Q: This site on the transcriptional regulator BolA, from unclassified Gammaproteobacteria, mixes positive charges with exposed hydrophobic side chains. How can an antibody Fv accommodate both?

The target sequence is MNLETEIRNKVIEKFPNAILNLQNESHMHSVPENSETHFKLIIADDSFIDTPRVLRHKMIFSQLGDLMQKFHALALHCYTHEELSKLESEPESPECVKK

The starting Fv is VH: QVQLVQSGAEVKKPGSSVKVSCKASGYTTTNAFDHWVRQAPGQGLEWIGYIFLEDGETEYNQKFKDKATITADESTNTAYMELSSLRSEDTAVYYCAREEKLIYYWGQGTLVTVSS VL: DIQMTQSPSTLSASVGDRVTITCSASSSLNYLHWYQQKPGKAPKLLIYTVSNLASGVPARFSGSGSGTEFTLTISSLQPDDFATYYCHQDDTVPFTFGQGTKVEVK

Predicted complex (target, then binder):
């Protein structure tokens, strides 16, 4: 079982109804082909309602436990379902990209 | 591994303001939290608040809500904390601490002395 | 706010002693950490999330506990271990620290 599958299974264990998008981003770094060193996780779950960003991250990293030692980085994005739907329904503008 | 370097010590008069910087190097992700913590002379540690670098979300200890303003500049990997309406009891060492993956990495601290 | 009370406030010990510091929280916690601080230095993380040893920290340090009662143990005190120790909760905003325990030479 590869590391991506282990990460997904651990997250689903605590958040069985979450929307999950887990991507291996290792190819964007100087690593051997088929490496599993860098991941991006987008998760939407309503357990995050009224929860500060830092506590949302803590819930995920604590759930992963010792799996965190098996890869280099996780880019983590935690939303409620409502927050995620607002992002998908609002198009980005050139001014937003420029800041 | 990230290194955090803070701006130098400051001596300020009551009623003025100060802005402390915390520059990150060696590791430059915005998916992290920069916390600010103070320690008055001979005292324990007091959490002030944090900023999430990716989207600028802040959380504050209510005690400091009207005292401290935490900001960040993503382009320079630098977080800032501004303290307003300084009083002598604001004399303390102010630390920035970056939290990533449950681990805290600390800056060296910035002494702010408020005296007339 | 969650109150964090450490015991003892000051502890006199000799090299080789087993040192135990306790932290009592006013509410049940899942996330409690331990720091070492020496004069003029920033806090150094020793233990995160109750019992996990931070990278580069000697194995003589250990943490345990659950609910409202937590313990930091130094199995055999070394000269480098004379310092002040703090517990820290980041379970509930505002995040809070214990008042500290100074471990000093007997």
């Amino acid at each position: 079982m590869n590391l991506e599958t282990e990460i997904r299974n651990k997250v689903i264990e605590k958040f069985p109804n979450a929307i999950l998008n887990l991507q291996n981003e290792s190819h964007m770094h100087s690593v051997p082909e088929n490496s599993e060193t860098h991941f991006k996780l987008i998760i939407a779950d309503d357990s995050f309602i009224d929860t500060p960003r830092v506590l949302r991250h803590k819930m995920i990293f604590s759930q992963l436990g010792d799996l965190m030692q098996k890869f280099h980085a996780l880019a983590l994005h935690c939303y409620t379902h409502e927050e995620l739907s607002k992002l998908e329904s609002e198009p980005e503008s050139p001014e937003c990209v420029k800041k | 591994q990230v290194q955090l370097v803070q701006s130098g010590a400051e001596v300020k008069k009551p009623g003025s303001s100060v802005k402390v910087s915390c520059k990150a190097s060696g590791y430059t992700t915005t998916n992290a939290f920069d916390h600010w913590v103070r320690q008055a002379p001979g005292q324990g540690l007091e959490w002030i608040g944090y900023i999430f670098l990716e989207d600028g979300e802040t959380e504050y200890n209510q005690k400091f809500k009207d005292k401290a303003t935490i900001t960040a500049d993503e382009s320079t990997n630098t977080a800032y904390m501004e303290l307003s309406s300084l009083r002598s009891e604001d004399t303390a060492v102010y630390y920035c601490a970056r939290e990533e993956k449950l681990i805290y990495y600390w800056g060296q601290g910035t002494l702010v002395t408020v005296s007339s | 706010d969650i109150q964090m009370t450490q015991s003892p406030s000051t502890l006199s010990a000799s090299v080789g002693d087993r040192v135990t510091i306790t932290c009592s929280a006013s509410s049940s916690l899942n996330y409690l950490h331990w720091y070492q601080q020496k004069p003029g230095k920033a806090p150094k993380l020793l233990i995160y999330t109750v019992s996990n040893l931070a990278s580069g920290v000697p194995a003589r340090f250990s943490g345990s506990g659950s609910g409202t009662e937590f313990t930091l143990t130094i199995s055999s005190l070394q000269p480098d271990d004379f310092a002040t120790y703090y517990c820290h909760q980041d379970d509930t905003v505002p995040f809070t620290f214990g008042q500290g325990t100074k471990v000093e030479v007997k």

A: Every structure and binding outcome here is a computer prediction, with nothing measured. Numbering runs sequentially along each chain, rather than by antibody convention. Each variant is built from, and compared with, the incumbent, the best design so far.

Q: Should heavy-chain Tyr50Arg with light-chain Tyr31Ile and Phe95Ile be avoided?

A: Yes, predicted binding drops sharply. The original rings cover target Val54, Leu55 and Lys58. Losing that cover may hurt, but the variant has no reliable pose to inspect.

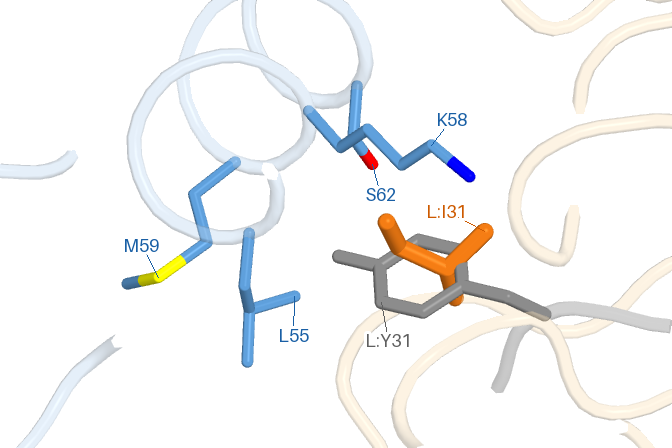
Light-chain Tyr31Ile near target Leu55 and Lys58, with the old side chain gray, the new orange and target residues blue. Only one of the repeated predictions is pictured each time, with dashes for its possible hydrogen bonds; the discussion ignores those that don't recur across predictions.

Q: Could heavy-chain Asn31Tyr give a tighter hold?

A: No, the modelled hold is far looser. The asparagine touches target Ala75 and hydrogen-bonds to the Leu76 backbone. The variant cannot be placed confidently, leaving the cause uncertain.

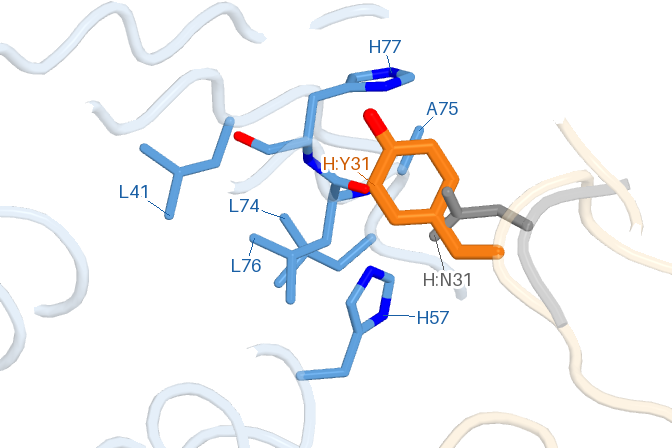
Heavy-chain Asn31Tyr overlaid on the earlier pose, near target Ala75 and Leu76.

Q: Is light-chain Phe95Tyr worse at binding than the incumbent?

A: Yes, it is predicted to be worse. Phenylalanine rests against target Val54 and Leu55, whereas tyrosine only grazes Val54 and Lys58, suggesting poorer hydrophobic packing here.

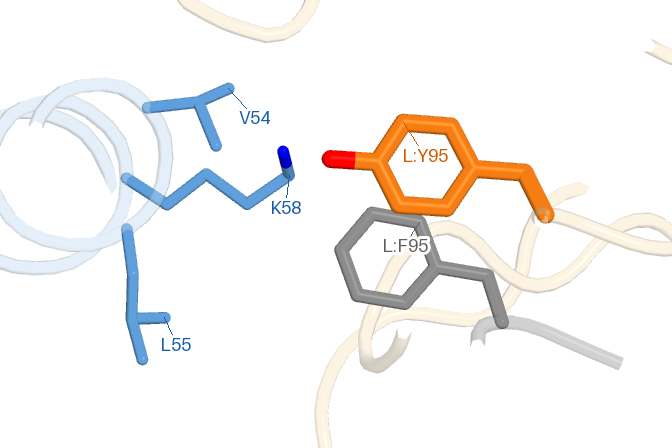
Light-chain Phe95Tyr beside target Val54, Leu55 and Lys58.

Q: Should heavy-chain Phe33Tyr be avoided?

A: No, it boosts predicted binding and is carried forward. The ring stays against target Val54, leaves Arg53, and trades packing on His57 for a hydrogen bond. That bond plausibly outweighs lost contacts, including those of light-chain Phe95.

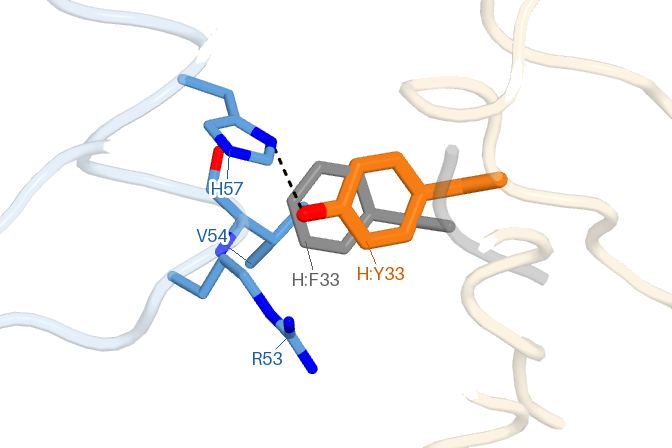
Heavy-chain Phe33Tyr beside target Arg53, Val54 and His57.

Q: Could heavy-chain Asn31Tyr tighten this new incumbent's hold?

A: No, a much looser hold is expected again. It removes the asparagine bonded to target Leu76, and no dependable pose shows what tyrosine does instead.

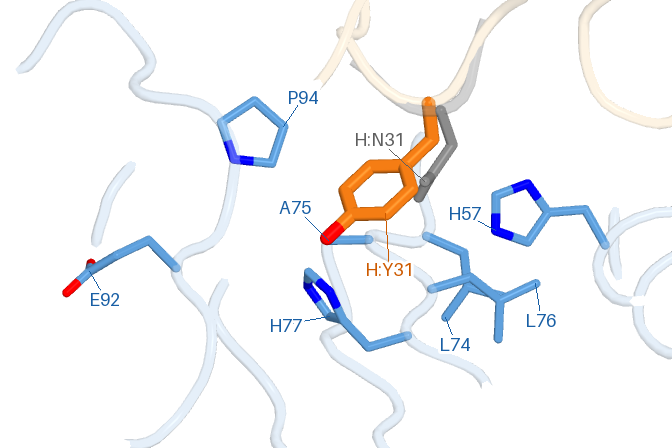
Heavy-chain Asn31Tyr overlaid on the earlier pose, near target Leu76 and Pro94.

Q: Does light-chain Asp90Trp bind worse than the incumbent?

A: No, the prediction is about equal, and the incumbent stays. Tryptophan lies against target Lys58 but gives up the salt bridge. Heavy-chain Glu99, also a partner of that lysine, may make the loss tolerable.

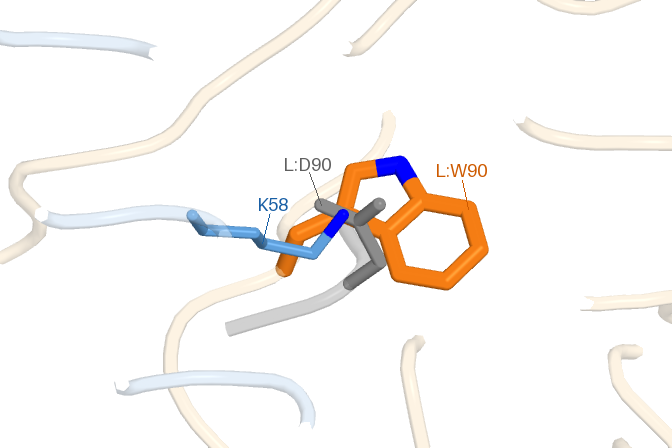
Light-chain Asp90Trp beside target Lys58.

Q: Should heavy-chain Tyr33Phe with Lys101Met be avoided?

A: Yes, computed binding falls steeply. The reversion removes the hydroxyl available to target His57, while methionine replaces a lysine lying against target Phe61 and Met68. No trustworthy pose emerges, and the two effects cannot be separated.

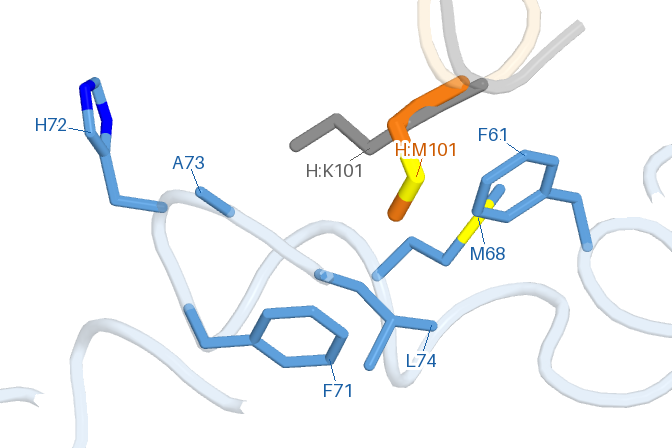
Heavy-chain Lys101Met overlaid on the earlier pose, near target Phe61 and Met68.

Q: Could light-chain Tyr31Phe with Phe95Tyr strengthen the hold?

A: Yes, the predicted hold is tighter, and both are kept. Light-chain Phe31 adds target Ser62 to its Leu55 and Lys58 contacts. Light-chain Tyr95 hydrogen-bonds to target Lys58, where phenylalanine merely brushed Val54, and light-chain Asp90 gains a backbone hydrogen bond to that lysine. Since Phe95Tyr alone hurts the starting design, its surroundings apparently matter.

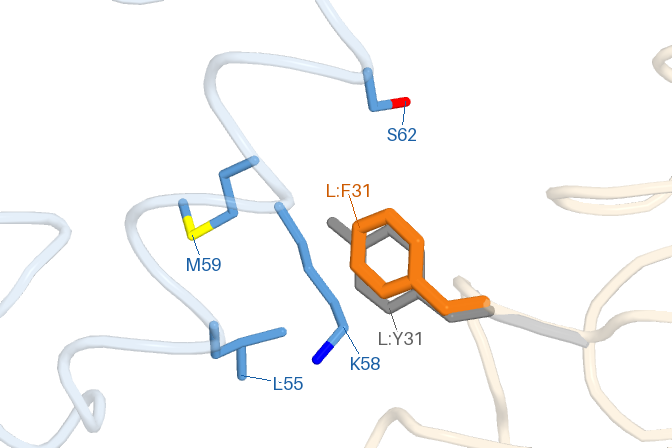
Light-chain Tyr31Phe beside target Leu55, Lys58 and Ser62.

Q: Is the variant with heavy-chain Tyr27Phe and Tyr50Arg a poorer binder?

A: Yes, far poorer in the prediction. Removing the hydroxyl at position 27 costs a hydrogen bond to target His38. Arginine still touches target Val54, but its charge may suit this basic helix badly.

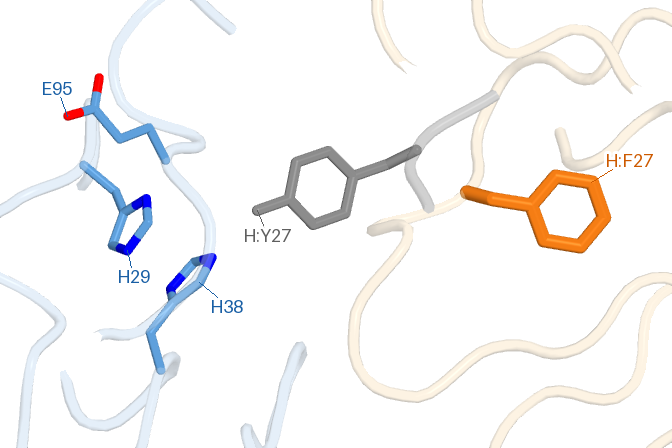
Heavy-chain Tyr27Phe near target His29, His38 and Glu95.

Q: Should heavy-chain Asn31Thr with light-chain Phe31Tyr and Tyr95Trp be avoided?

A: Yes, modelled binding drops. Threonine keeps the backbone bond to target Leu76 and adds one to Leu74. However, the light chain loses its contact with target Ser62 and hydrogen bonds to Lys58, which may cost more.

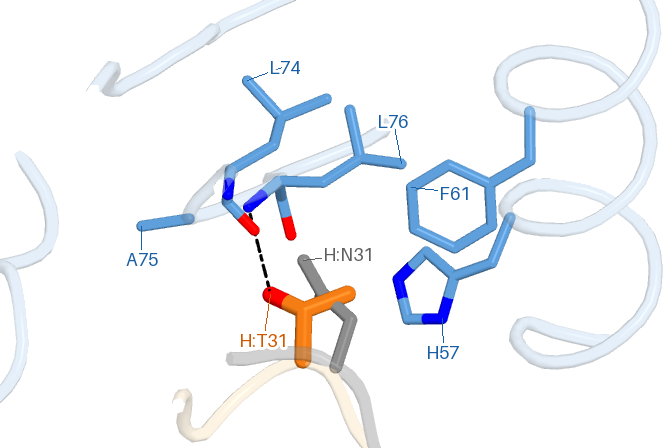
Heavy-chain Asn31Thr beside target Phe61, Leu74 and Leu76.

Q: Could heavy-chain Thr30Ser, Asn31Glu and Phe52Tyr tighten the hold?

A: No, the expected hold stays similar, and none is kept. Serine scarcely reaches target Pro94, while glutamate trades target Phe61 and Leu76 for Ala75 and Pro94, perhaps an even exchange. Tyrosine preserves the packing against target Arg53 and His57.

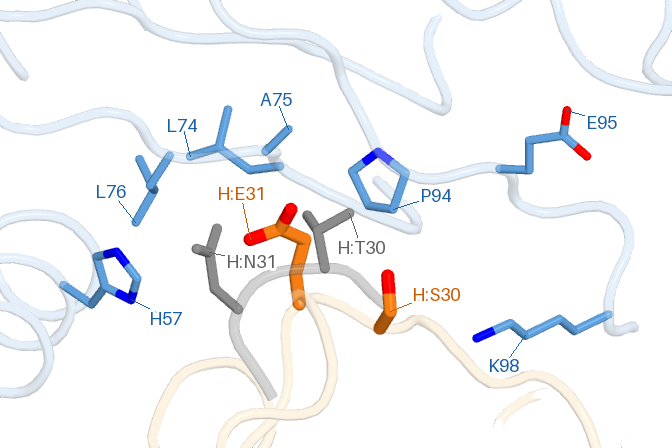
Heavy-chain Asn31Glu and Thr30Ser near target Ala75, Leu76 and Pro94.

Q: Does heavy-chain Phe52Tyr with Asp55Trp bind less well than the incumbent?

A: Yes, predicted binding is worse. Position 52 keeps its contacts, but tryptophan replaces a salt bridge to target Arg53 with simple packing. The lost charge pairing is the likelier cause.

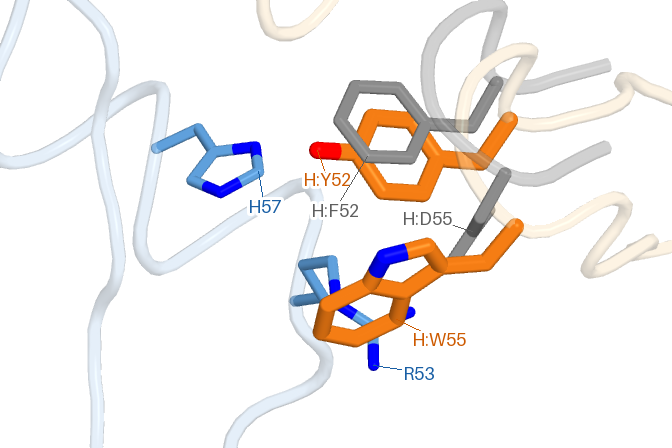
Heavy-chain Phe52Tyr and Asp55Trp beside target Arg53 and His57.

Q: Should the combination of heavy-chain Asn31Tyr, Phe52Tyr and Glu99Leu be avoided?

A: No, it improves computed binding and becomes the incumbent. Heavy-chain Tyr31 rests on target Ala75, giving up Phe61 and Leu76, while heavy-chain Tyr52 retains target Arg53 and His57. Leucine loses the salt bridge to target Lys58 and makes little contact. These contacts do not explain the gain, and no single substitution can claim it.

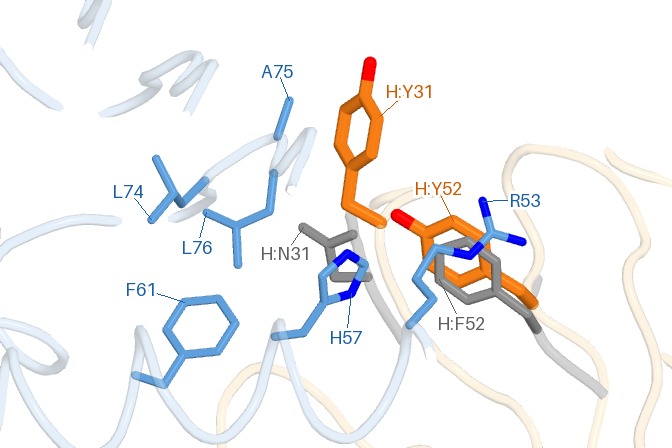
Heavy-chain Asn31Tyr and Phe52Tyr near target Arg53, His57 and Ala75.

Q: Could heavy-chain Tyr31Thr with Tyr33Ser give a firmer hold?

A: No, the modelled hold is far looser, and the pose shifts. Position 31 moves from target Ala75 to His57 and Phe61. Serine, probably too short, loses the hydrogen bonds to target His57 and the Val54 backbone. Heavy-chain Lys101 also loses its bonds to the target backbone.

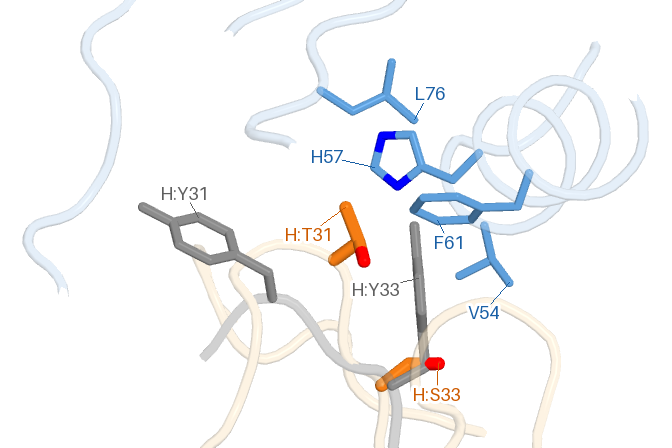
Heavy-chain Tyr31Thr and Tyr33Ser near target Val54, His57 and Phe61, with the old binder overlaid on the new pose.

Q: Is light-chain Asp90Trp worse than the present incumbent?

A: Yes, predicted binding is now far worse. Tryptophan keeps the packing and backbone hydrogen bond with target Lys58 but loses the salt bridge, and light-chain Phe31 leaves target Ser62. With heavy-chain Glu99 gone, the aspartate may be that lysine's only acidic partner, which would explain why this substitution is no longer neutral.

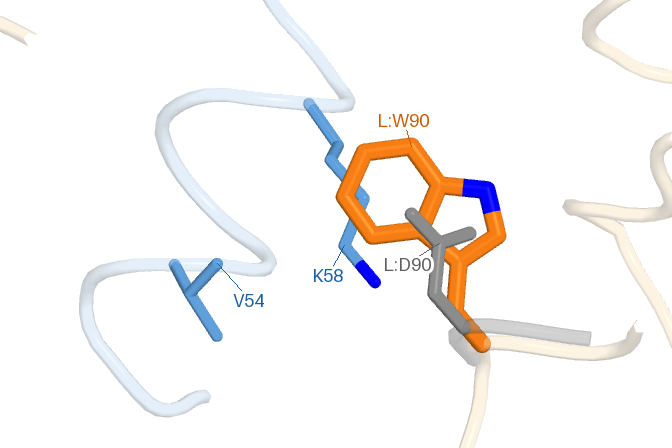
Light-chain Asp90Trp beside target Val54 and Lys58.

Q: Should heavy-chain Tyr33Arg with Tyr52Val be avoided?

A: Yes, expected binding drops greatly. The rings contacting target Arg53, Val54 and His57 disappear, and a positive charge arrives near a basic surface. Either could hurt, but no reliable pose confirms it.

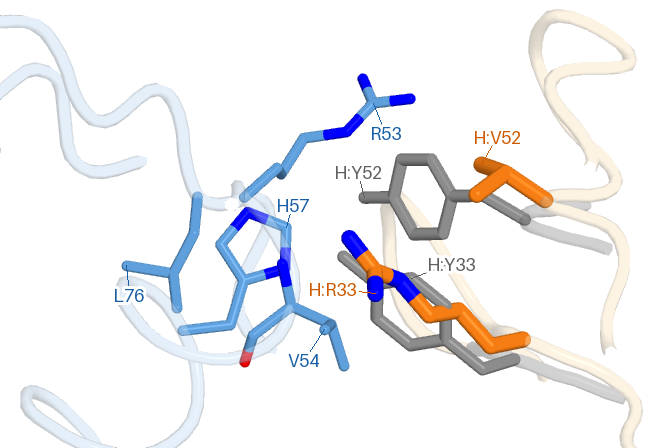
Heavy-chain Tyr33Arg and Tyr52Val overlaid on the earlier pose, near target Arg53, Val54 and His57.

Q: Could heavy-chain Tyr27Leu and Lys101Glu with light-chain Asp90Glu improve the hold?

A: No, the computed hold is much looser. Leucine loses tyrosine's packing and hydrogen bond with target His72. Heavy-chain Glu101 still touches target Phe61 and Met68 but, unlike lysine, cannot donate side-chain hydrogen bonds to the Met68 and Phe71 backbone. Light-chain Glu90 preserves the target Lys58 contacts, so the heavy-chain changes seem likelier causes.

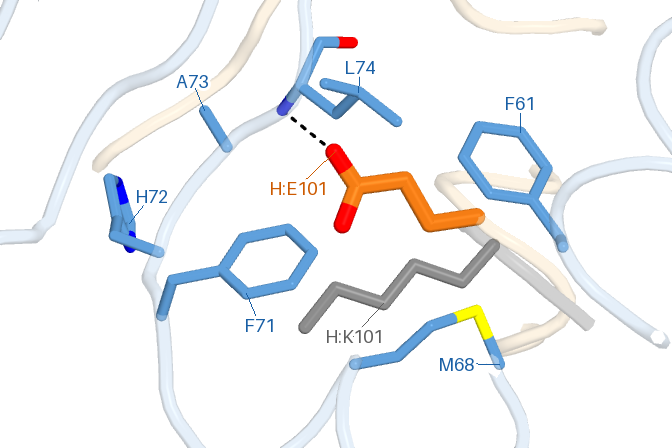
Heavy-chain Lys101Glu beside target Phe61, Met68 and Phe71.

Q: Which design is best overall?

A: It carries heavy-chain Asn31Tyr, Phe33Tyr, Phe52Tyr and Glu99Leu with light-chain Tyr31Phe and Phe95Tyr. It is predicted to bind far better than the start, with a confidently modelled interface.

Its sequence is VH: QVQLVQSGAEVKKPGSSVKVSCKASGYTTTYAYDHWVRQAPGQGLEWIGYIYLEDGETEYNQKFKDKATITADESTNTAYMELSSLRSEDTAVYYCARLEKLIYYWGQGTLVTVSS VL: DIQMTQSPSTLSASVGDRVTITCSASSSLNFLHWYQQKPGKAPKLLIYTVSNLASGVPARFSGSGSGTEFTLTISSLQPDDFATYYCHQDDTVPYTFGQGTKVEVK

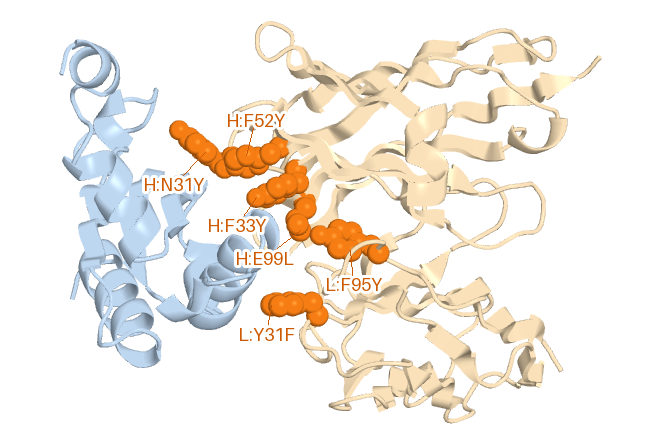
The whole final complex, with the target pale blue, the binder pale orange and side chains that differ from the start as orange spheres.

Q: What does this target want from a binder?

A: The predictions favor aromatic rings along its helix and acids beside its positive charges. Heavy-chain Tyr33, the only substitution to help alone, bonds to target Val54 and His57. Heavy-chain Tyr50 and Tyr52 and light-chain Phe31 supply neighbouring packing. Heavy-chain Asp55 and Glu57 pair with target Arg53, and light-chain Asp90 with target Lys58. Further along, heavy-chain Lys101 and Leu102 cover target Phe61 and Met68, the lysine adding bonds to the backbone, while heavy-chain Tyr27 engages target His72.

They disfavor variants that swap those rings for small, aliphatic or positive side chains, replace heavy-chain Lys101, or strip an acid from target Arg53 or the last one from Lys58. Tyrosine at heavy-chain 31 or light-chain 95 is favored only alongside other substitutions, so each needs judging in context.